# Antibody Fv mutations against a Stress responsive A/B Barrel Domain

Target, a Stress responsive A/B Barrel Domain from Actinomycetes: MTQITHVVLVAWKNGHETADARVGPALRELGRSVPGIVSLVEGRSSSPEGKEDGYDYGFVITFKDASARDAYLPHPHHQVVAGMIGDHAERVLVFDV

Starting Fv, with VH and VL each numbered sequentially: VH: EVQLQQSGAELVRPGALVKLSCKASGFTSISNSMHWVKQRPEQGLELIGWIFLNNGGTIYDPKFQDKASITADTSSNTAYLQLSSLTSEDTAVYYCARSQKQSLAYWGQGTTLTVSS VL: DIKMTQSPSSMSASLGESVTITCKASRDIYDALSWYQQKPWKSPKTLIYYADELADGVPSRFSGSGSGQDYSLTISSLESDDTATYYCLQYFVALVTFGSGTKLELK

Predicted structure:
């Protein structure tokens, strides 16, 4: 089984710059709630390179395989977090490897 | 404008099966969830469960796991609540609701179900 | 699962007074708390999102506060139209749960 690395970057709306105080705990709850998540890391960029292109926040989920990732996307627990992100985010970028 | 239109009142016998409907209209984007909420006469609100309309993913409160079945028809933006083995405890108003901003922001008008012997 | 303990179950108050209704969550819900007003034979109406954000069209005499596990709805300058049952709801996890309700009556 080939693991899937799901990378998500988020740029917050103006005035929503502390949204990670809500989203971070919700992501950690999601990591405990959905089968097939191997690991979840979230946070603000700590890169010294200055190449964030306006993205404030990100998270990386490792799924045990593509089937686990595909089951996660429609999962009600994911939809709760996706809704929260959607309320606060101006842009969201998703990249799977 | 956003509307949730529920099916009409039902009067049924104990042991019967009933299927209630909730049609969504006026939604231009996708919080594609539909929640079902029960309220017995002069009682509080309790979640039955909900469905994500795009793919049929569901979650149920454990109390309703063996009582309720939630389905959807995505082509018509309609969710259904099926209740089986009806008893007097199932006499209630049943609401559908859609979420926004981590709340139940839009509510149907409610469907009254009466289970009478 | 997350339990919501709402109090009081009922209360009476006079026009012009302020009242406060409380909800306590069994664990931190990170402001994923909403308040609803329900009048007899009517669907619930959203008053407050995200613990303290006023819904469109709701008078400013309604306000929400709190964080963590402890949340409150305050209705200042009570009017006769405020006679209703009020509910809280947590939506931090997919299995959302309501408080038991507070019936408010005007003396």
């Amino acid at each position: 089984m080939t693991q899937i690395t799901h990378v998500v970057l988020v740029a917050w709306k103006n005035g929503h710059e502390t949204a990670d105080a809500r989203v971070g705990p919700a992501l950690r709850e999601l990591g405990r709630s959905v089968p097939g998540i191997v690991s979840l890391v979230e946070g603000r960029s700590s890169s010294p390179e200055g190449k964030e292109d306006g993205y404030d926040y990100g998270f990386v989920i490792t799924f045990k395989d593509a089937s686990a990732r595909d089951a996660y996307l429609p999962h009600p627990h994911h939809q709760v977090v996706a809704g929260m992100i959607g309320d606060h985010a101006e842009r969201v970028l998703v990249f799977d490897v | 404008e956003v509307q949730l239109q529920q099916s009409g009142a039902e009067l049924v016998r104990p042991g019967a099966l009933v299927k209630l409907s909730c049609k969504a209209s006026g939604f231009t984007s996708i919080s594609n969830s539909m929640h079902w909420v029960k309220q017995r006469p002069e009682q509080g609100l309790e979640l039955i469960g909900w469905i994500f309309l795009n793919n049929g993913g569901t979650i149920y409160d454990p109390k309703f796991q063996d009582k309720a079945s939630i389905t959807a028809d995505t082509s018509s933006n309609t969710a259904y609540l099926q209740l089986s083995s009806l008893t007097s405890e199932d006499t209630a108003v049943y609401y559908c609701a859609r979420s926004q901003k981590q709340s139940l922001a839009y509510w149907g008008q409610g469907t009254t179900l009466t289970v009478s012997s | 699962d997350i339990k919501m303990t709402q109090s009081p179950s009922s209360m009476s108050a006079s026009l012009g007074e302020s009242v406060t209704i409380t909800c306590k969550a069994s664990r931190d819900i990170y402001d994923a708390l909403s308040w609803y007003q329900q009048k007899p034979w009517k669907s619930p109406k959203t008053l407050i999102y995200y613990a303290d954000e006023l819904a469109d069209g709701v008078p400013s005499r309604f306000s929400g506060s709190g964080s963590g596990q402890d949340y409150s709805l305050t209705i200042s300058s009570l009017e006769s139209d405020d006679t209703a049952t009020y509910y809280c709801l947590q939506y931090f996890v997919a299995l959302v749960t309501f408080g038991s309700g507070t019936k408010l009556e005007l003396k």

All structures and outcomes here are computed predictions for the binding interface, not measurements.

## VL R27→S and VL D31→S

What happens when two charged CDR-L1 residues become serine?

Result: VL R27→S with D31→S is a predicted loss, and the starting design remains the reference. Their salt bridges to target E29 and R22, respectively, disappear, as does VH K101's contact with target D87. Losing this charge pairing probably outweighs any relief from separating VL R27 and the similarly charged target R32.

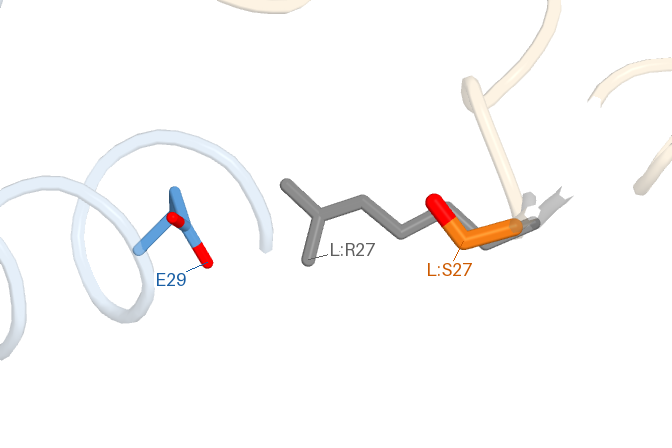
VL R27→S near target E29, with the old side chain gray, the new one orange and target residues blue. Throughout, dashed lines are the polar contacts of just the one model drawn; a bond that most other predictions lack is treated as absent in the text.

## VH Q102→M

How does methionine compare with glutamine in CDR-H3?

Result: VH Q102→M brings a predicted gain and becomes the reference. Both side chains rest against target M84, but a nonpolar thioether likely suits that greasy neighbor better than an amide does. Elsewhere, VL D31 adds close contact with target R22, and VL Y50 with target H88.

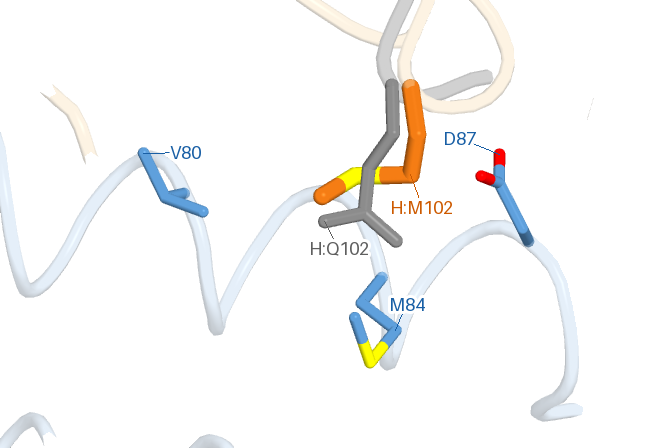
VH Q102→M with target V80, M84 and D87.

## VH F52→R and VL A94→G

What about arginine in CDR-H2 together with glycine in CDR-L3?

Result: A large predicted loss follows VH F52→R with VL A94→G, and the complex cannot be modelled reliably. In the reference, VH F52 lies against target Q79, and VL A94 against target P76 and H77. Either trading a ring for a charge or removing a methyl group could be responsible.

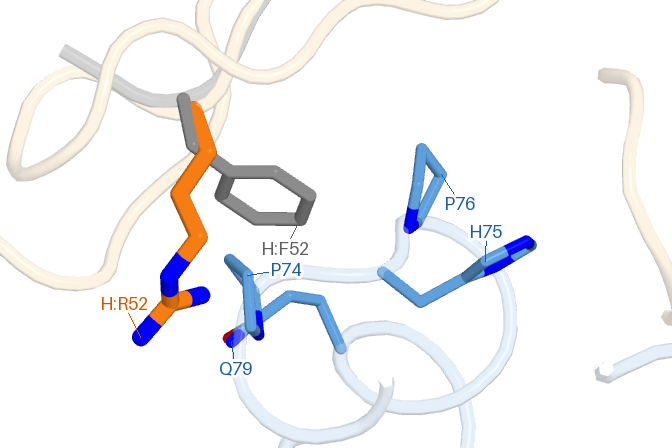
VH F52→R, overlaid on the earlier design's pose, with target P74, H75, P76 and Q79.

## VL Y50→F

What does removing this CDR-L2 hydroxyl do?

Result: VL Y50→F causes a large predicted loss and leaves the binding arrangement uncertain. The tyrosine touches target R22, D87 and H88 and hydrogen-bonds to D87. Phenylalanine keeps the ring but cannot form that bond, which suggests the hydroxyl helps anchor the Fv.

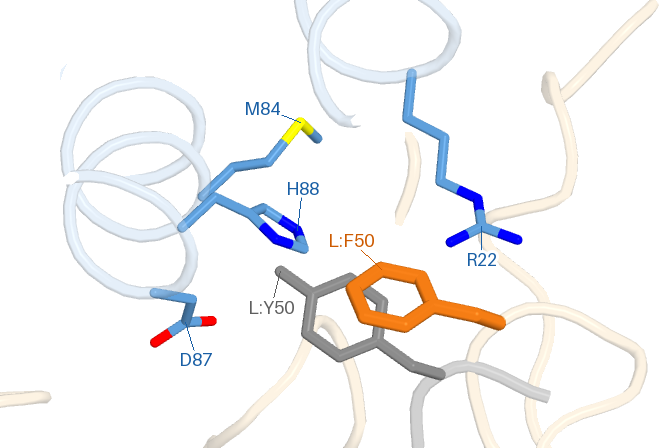
VL Y50→F with target R22, M84, D87 and H88.

## VL Y30→L and VL D31→E

How does CDR-L1 fare with leucine and a longer acid?

Result: Together, VL Y30→L and D31→E give a large predicted loss, with no dependable placement on the target. The reference sets VL Y30 against target P25 and pairs VL D31 with target R22. Glutamate preserves the charge, so altered shape or reach at either position may be the trouble.

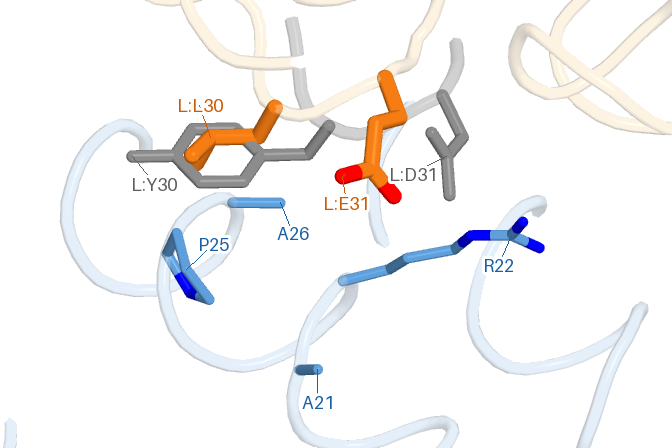
VL Y30→L and D31→E with target A21, R22, P25 and A26.

## VH N55→I

What if this CDR-H2 asparagine becomes nonpolar?

Result: VH N55→I leaves the prediction essentially unchanged and is not kept. Isoleucine touches target P74 just as asparagine does, so this contact seems to tolerate either chemistry.

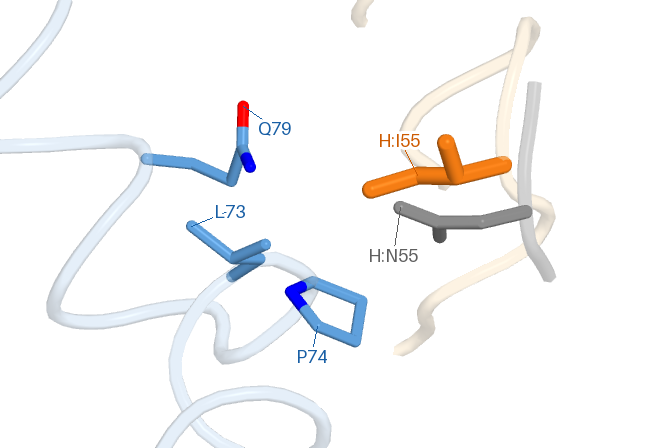
VH N55→I with target L73, P74 and Q79.

## VH W50→I and VL F92→Y

What comes of shrinking one aromatic residue and adding a hydroxyl to another?

Result: The pair VH W50→I and VL F92→Y shows a large predicted loss. The CDR-H2 tryptophan covers target P76 and V80, whereas isoleucine makes no lasting contact. In CDR-L3, tyrosine keeps target A26 and E29 and adds a hydrogen bond to E29, but gives up P25. VL V93 also loses target E29, and VL A94 loses target P76. The new bond apparently cannot offset the missing packing, though neither mutation is isolated.

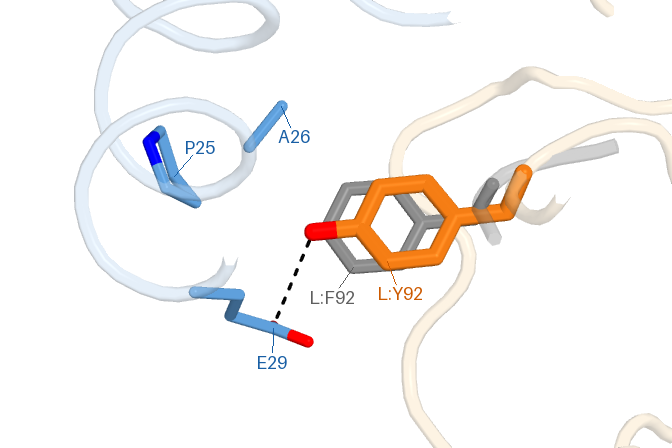
VL F92→Y with target P25, A26 and E29.

## VH I30→D

What does an acid do in CDR-H1?

Result: There is no appreciable predicted change with VH I30→D, so the reference stands. Neither side chain engages the target consistently, which probably explains why such different chemistry matters so little.

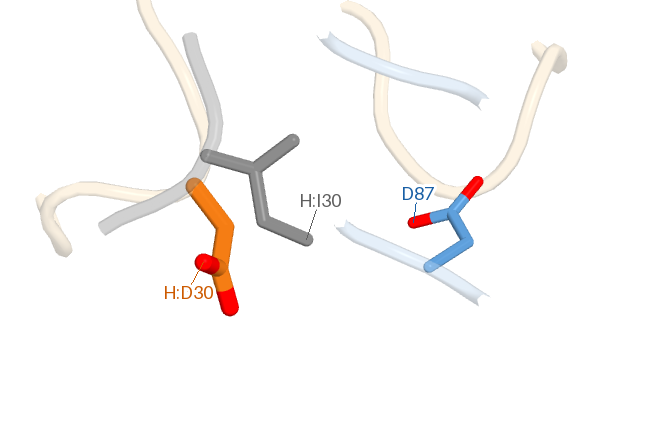
VH I30→D with target D87.

## VH N32→Y and VH G57→S

How do tyrosine in CDR-H1 and serine in CDR-H2 perform together?

Result: VH N32→Y with G57→S yields a predicted gain, and both enter the reference. VH position 32 has no sustained target contact before or after. Glycine at VH 57 has none either, but serine hydrogen-bonds to the backbone of target P74, a loop residue. That bond is a plausible explanation, although an indirect contribution from the tyrosine cannot be excluded.

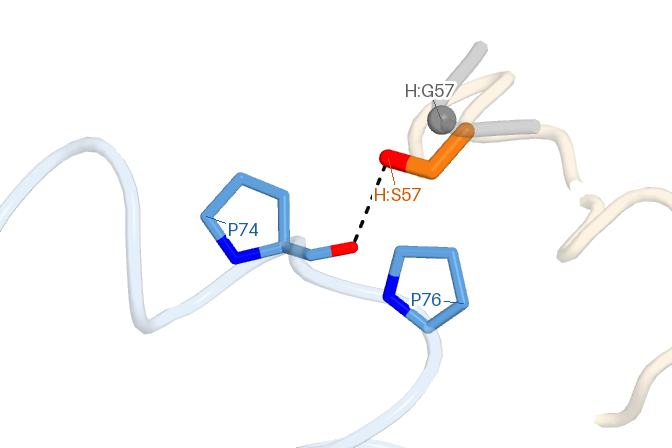
VH G57→S with target P74 and P76.

## VL D31→Y

What happens when a ring replaces the CDR-L1 aspartate?

Result: For VL D31→Y, the outcome is a large predicted loss. Tyrosine still lies against target R22 but cannot form the salt bridge, and VH W50 loses touch with target V80. Contact alone appears to be a poor substitute for an opposite charge beside this arginine.

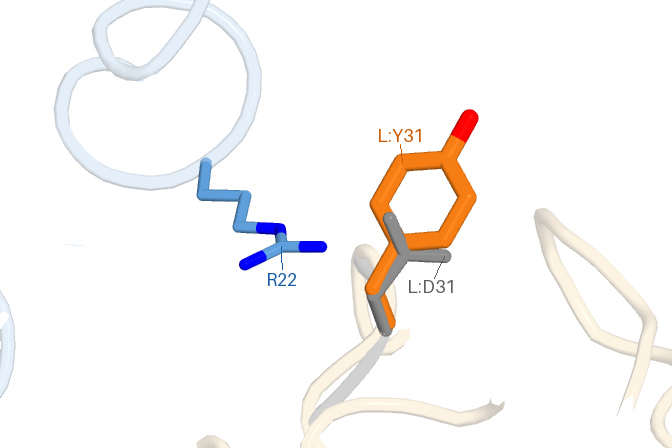
VL D31→Y with target R22.

## VL Y30→L

How does this CDR-L1 leucine behave on its own?

Result: VL Y30→L alone produces a large predicted loss. Leucine still meets target P25, but VL F92 no longer does. VL D31 fits less closely against target R22, and VH W50 leaves target V80, while VL E53 gains a salt bridge to R22. The flat tyrosine ring may seat the proline and support neighboring contacts in a way branched leucine cannot. This mutation could therefore account for the earlier loss alongside VL D31→E.

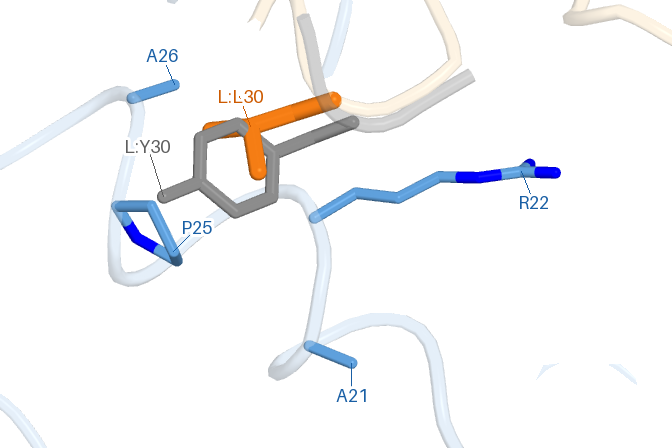
VL Y30→L with target A21, R22, P25 and A26.

## VL Y50→P

What does proline do in place of the CDR-L2 tyrosine?

Result: VL Y50→P leads to a large predicted loss, without a trustworthy model of the complex. Proline has neither the reach that carries tyrosine to target R22, D87 and H88 nor a hydroxyl for D87. As with phenylalanine, the missing hydrogen bond may matter, and proline could also distort the loop.

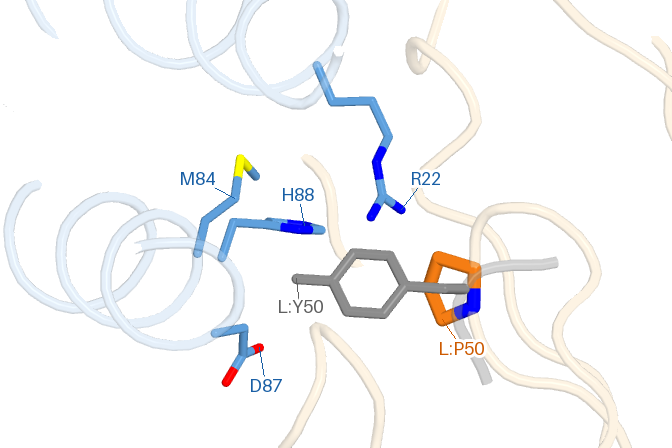
VL Y50→P with target R22, M84, D87 and H88.

## VH F52→S and VL Y50→N

How do small polar residues compare with these CDR-H2 and CDR-L2 rings?

Result: Combining VH F52→S with VL Y50→N gives a large predicted loss, and the Fv's position is again uncertain. Serine removes the ring that meets target Q79. Asparagine can donate hydrogen bonds but may be too short to reach target D87 as tyrosine does. Since other VL Y50 replacements cause large losses alone, the part played by VH F52 remains unresolved.

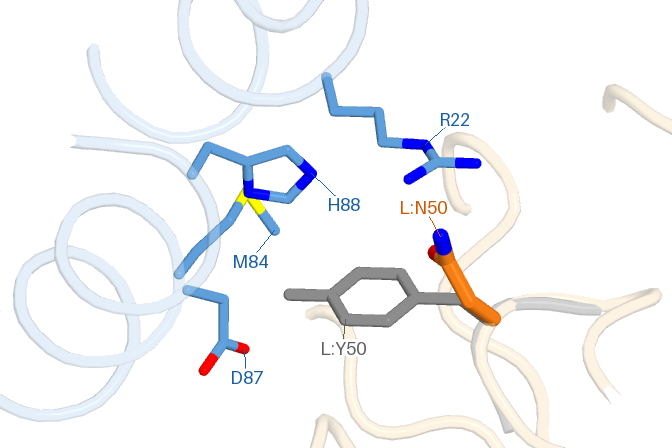
VL Y50→N, overlaid on the earlier design's pose, with target R22, M84, D87 and H88.

## VL E53→W

What about tryptophan at the edge of the interface in CDR-L2?

Result: VL E53→W registers a predicted loss and is set aside. Glutamate only grazes target R22; tryptophan instead leans on target H16, while VH W50 loses target V80. Removing a negative charge near the arginine or shifting the fit with extra bulk may cost more than the new contact provides.

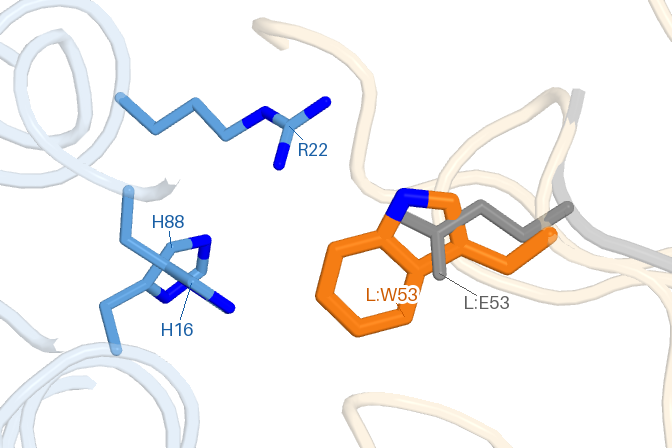
VL E53→W with target H16, R22 and H88.

## VL A94→P

How does proline compare with alanine in CDR-L3?

Result: With VL A94→P comes a predicted gain, making this candidate the reference. Proline retains alanine's contacts with target P76 and H77 and also reaches V80. Its compact ring likely fills more space against this helix, and it may stiffen the binder's loop.

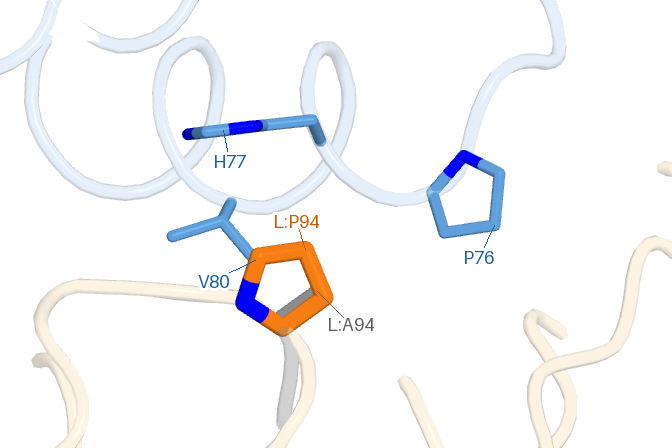
VL A94→P with target P76, H77 and V80.

## The combined design

The best candidate carries VH N32→Y, G57→S and Q102→M with VL A94→P. It shows a large predicted gain over the start, and its interface is modelled with confidence.

Final Fv: VH: EVQLQQSGAELVRPGALVKLSCKASGFTSISYSMHWVKQRPEQGLELIGWIFLNNGSTIYDPKFQDKASITADTSSNTAYLQLSSLTSEDTAVYYCARSQKMSLAYWGQGTTLTVSS VL: DIKMTQSPSSMSASLGESVTITCKASRDIYDALSWYQQKPWKSPKTLIYYADELADGVPSRFSGSGSGQDYSLTISSLESDDTATYYCLQYFVPLVTFGSGTKLELK

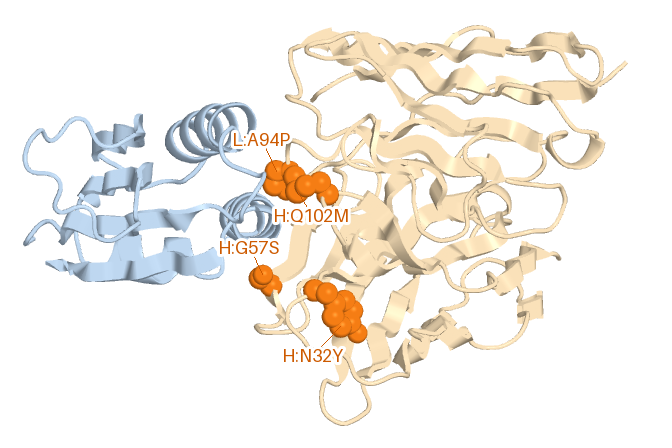
The whole final complex, with the target pale blue, the binder pale orange and side chains that differ from the start as orange spheres.

## What does this target want from a binder?

The predictions favor close, mostly nonpolar packing along the target helix bearing P76, V80 and M84. Methionine at VH 102 and proline at VL 94 each give a predicted gain, and both reach V80 in the final model. VH W50, F52 and I59 and VL Y91 complete this surface, though their individual contributions are untested.

On the target helix bearing R22, P25 and E29, the predictions favor aromatic rings against the proline, from VL Y30 and F92, flanked by complementary charges: VL D31 for R22 and VL R27 for E29. The evidence is clearest for VL Y30 and D31, each changed alone.

Hydroxyl groups also appear useful. Tyrosine at VL 50 bonds to target D87 and is favored over every replacement tried. Serine at VH 57 bonds to the target P74 backbone, though its predicted gain is shared with VH Y32.

VH 30 and 55 tolerate the substitutions tried. The predictions argue against removing the CDR-L1 salt bridges, replacing VL Y30 with leucine, dropping the VL Y50 hydroxyl or placing tryptophan at VL 53.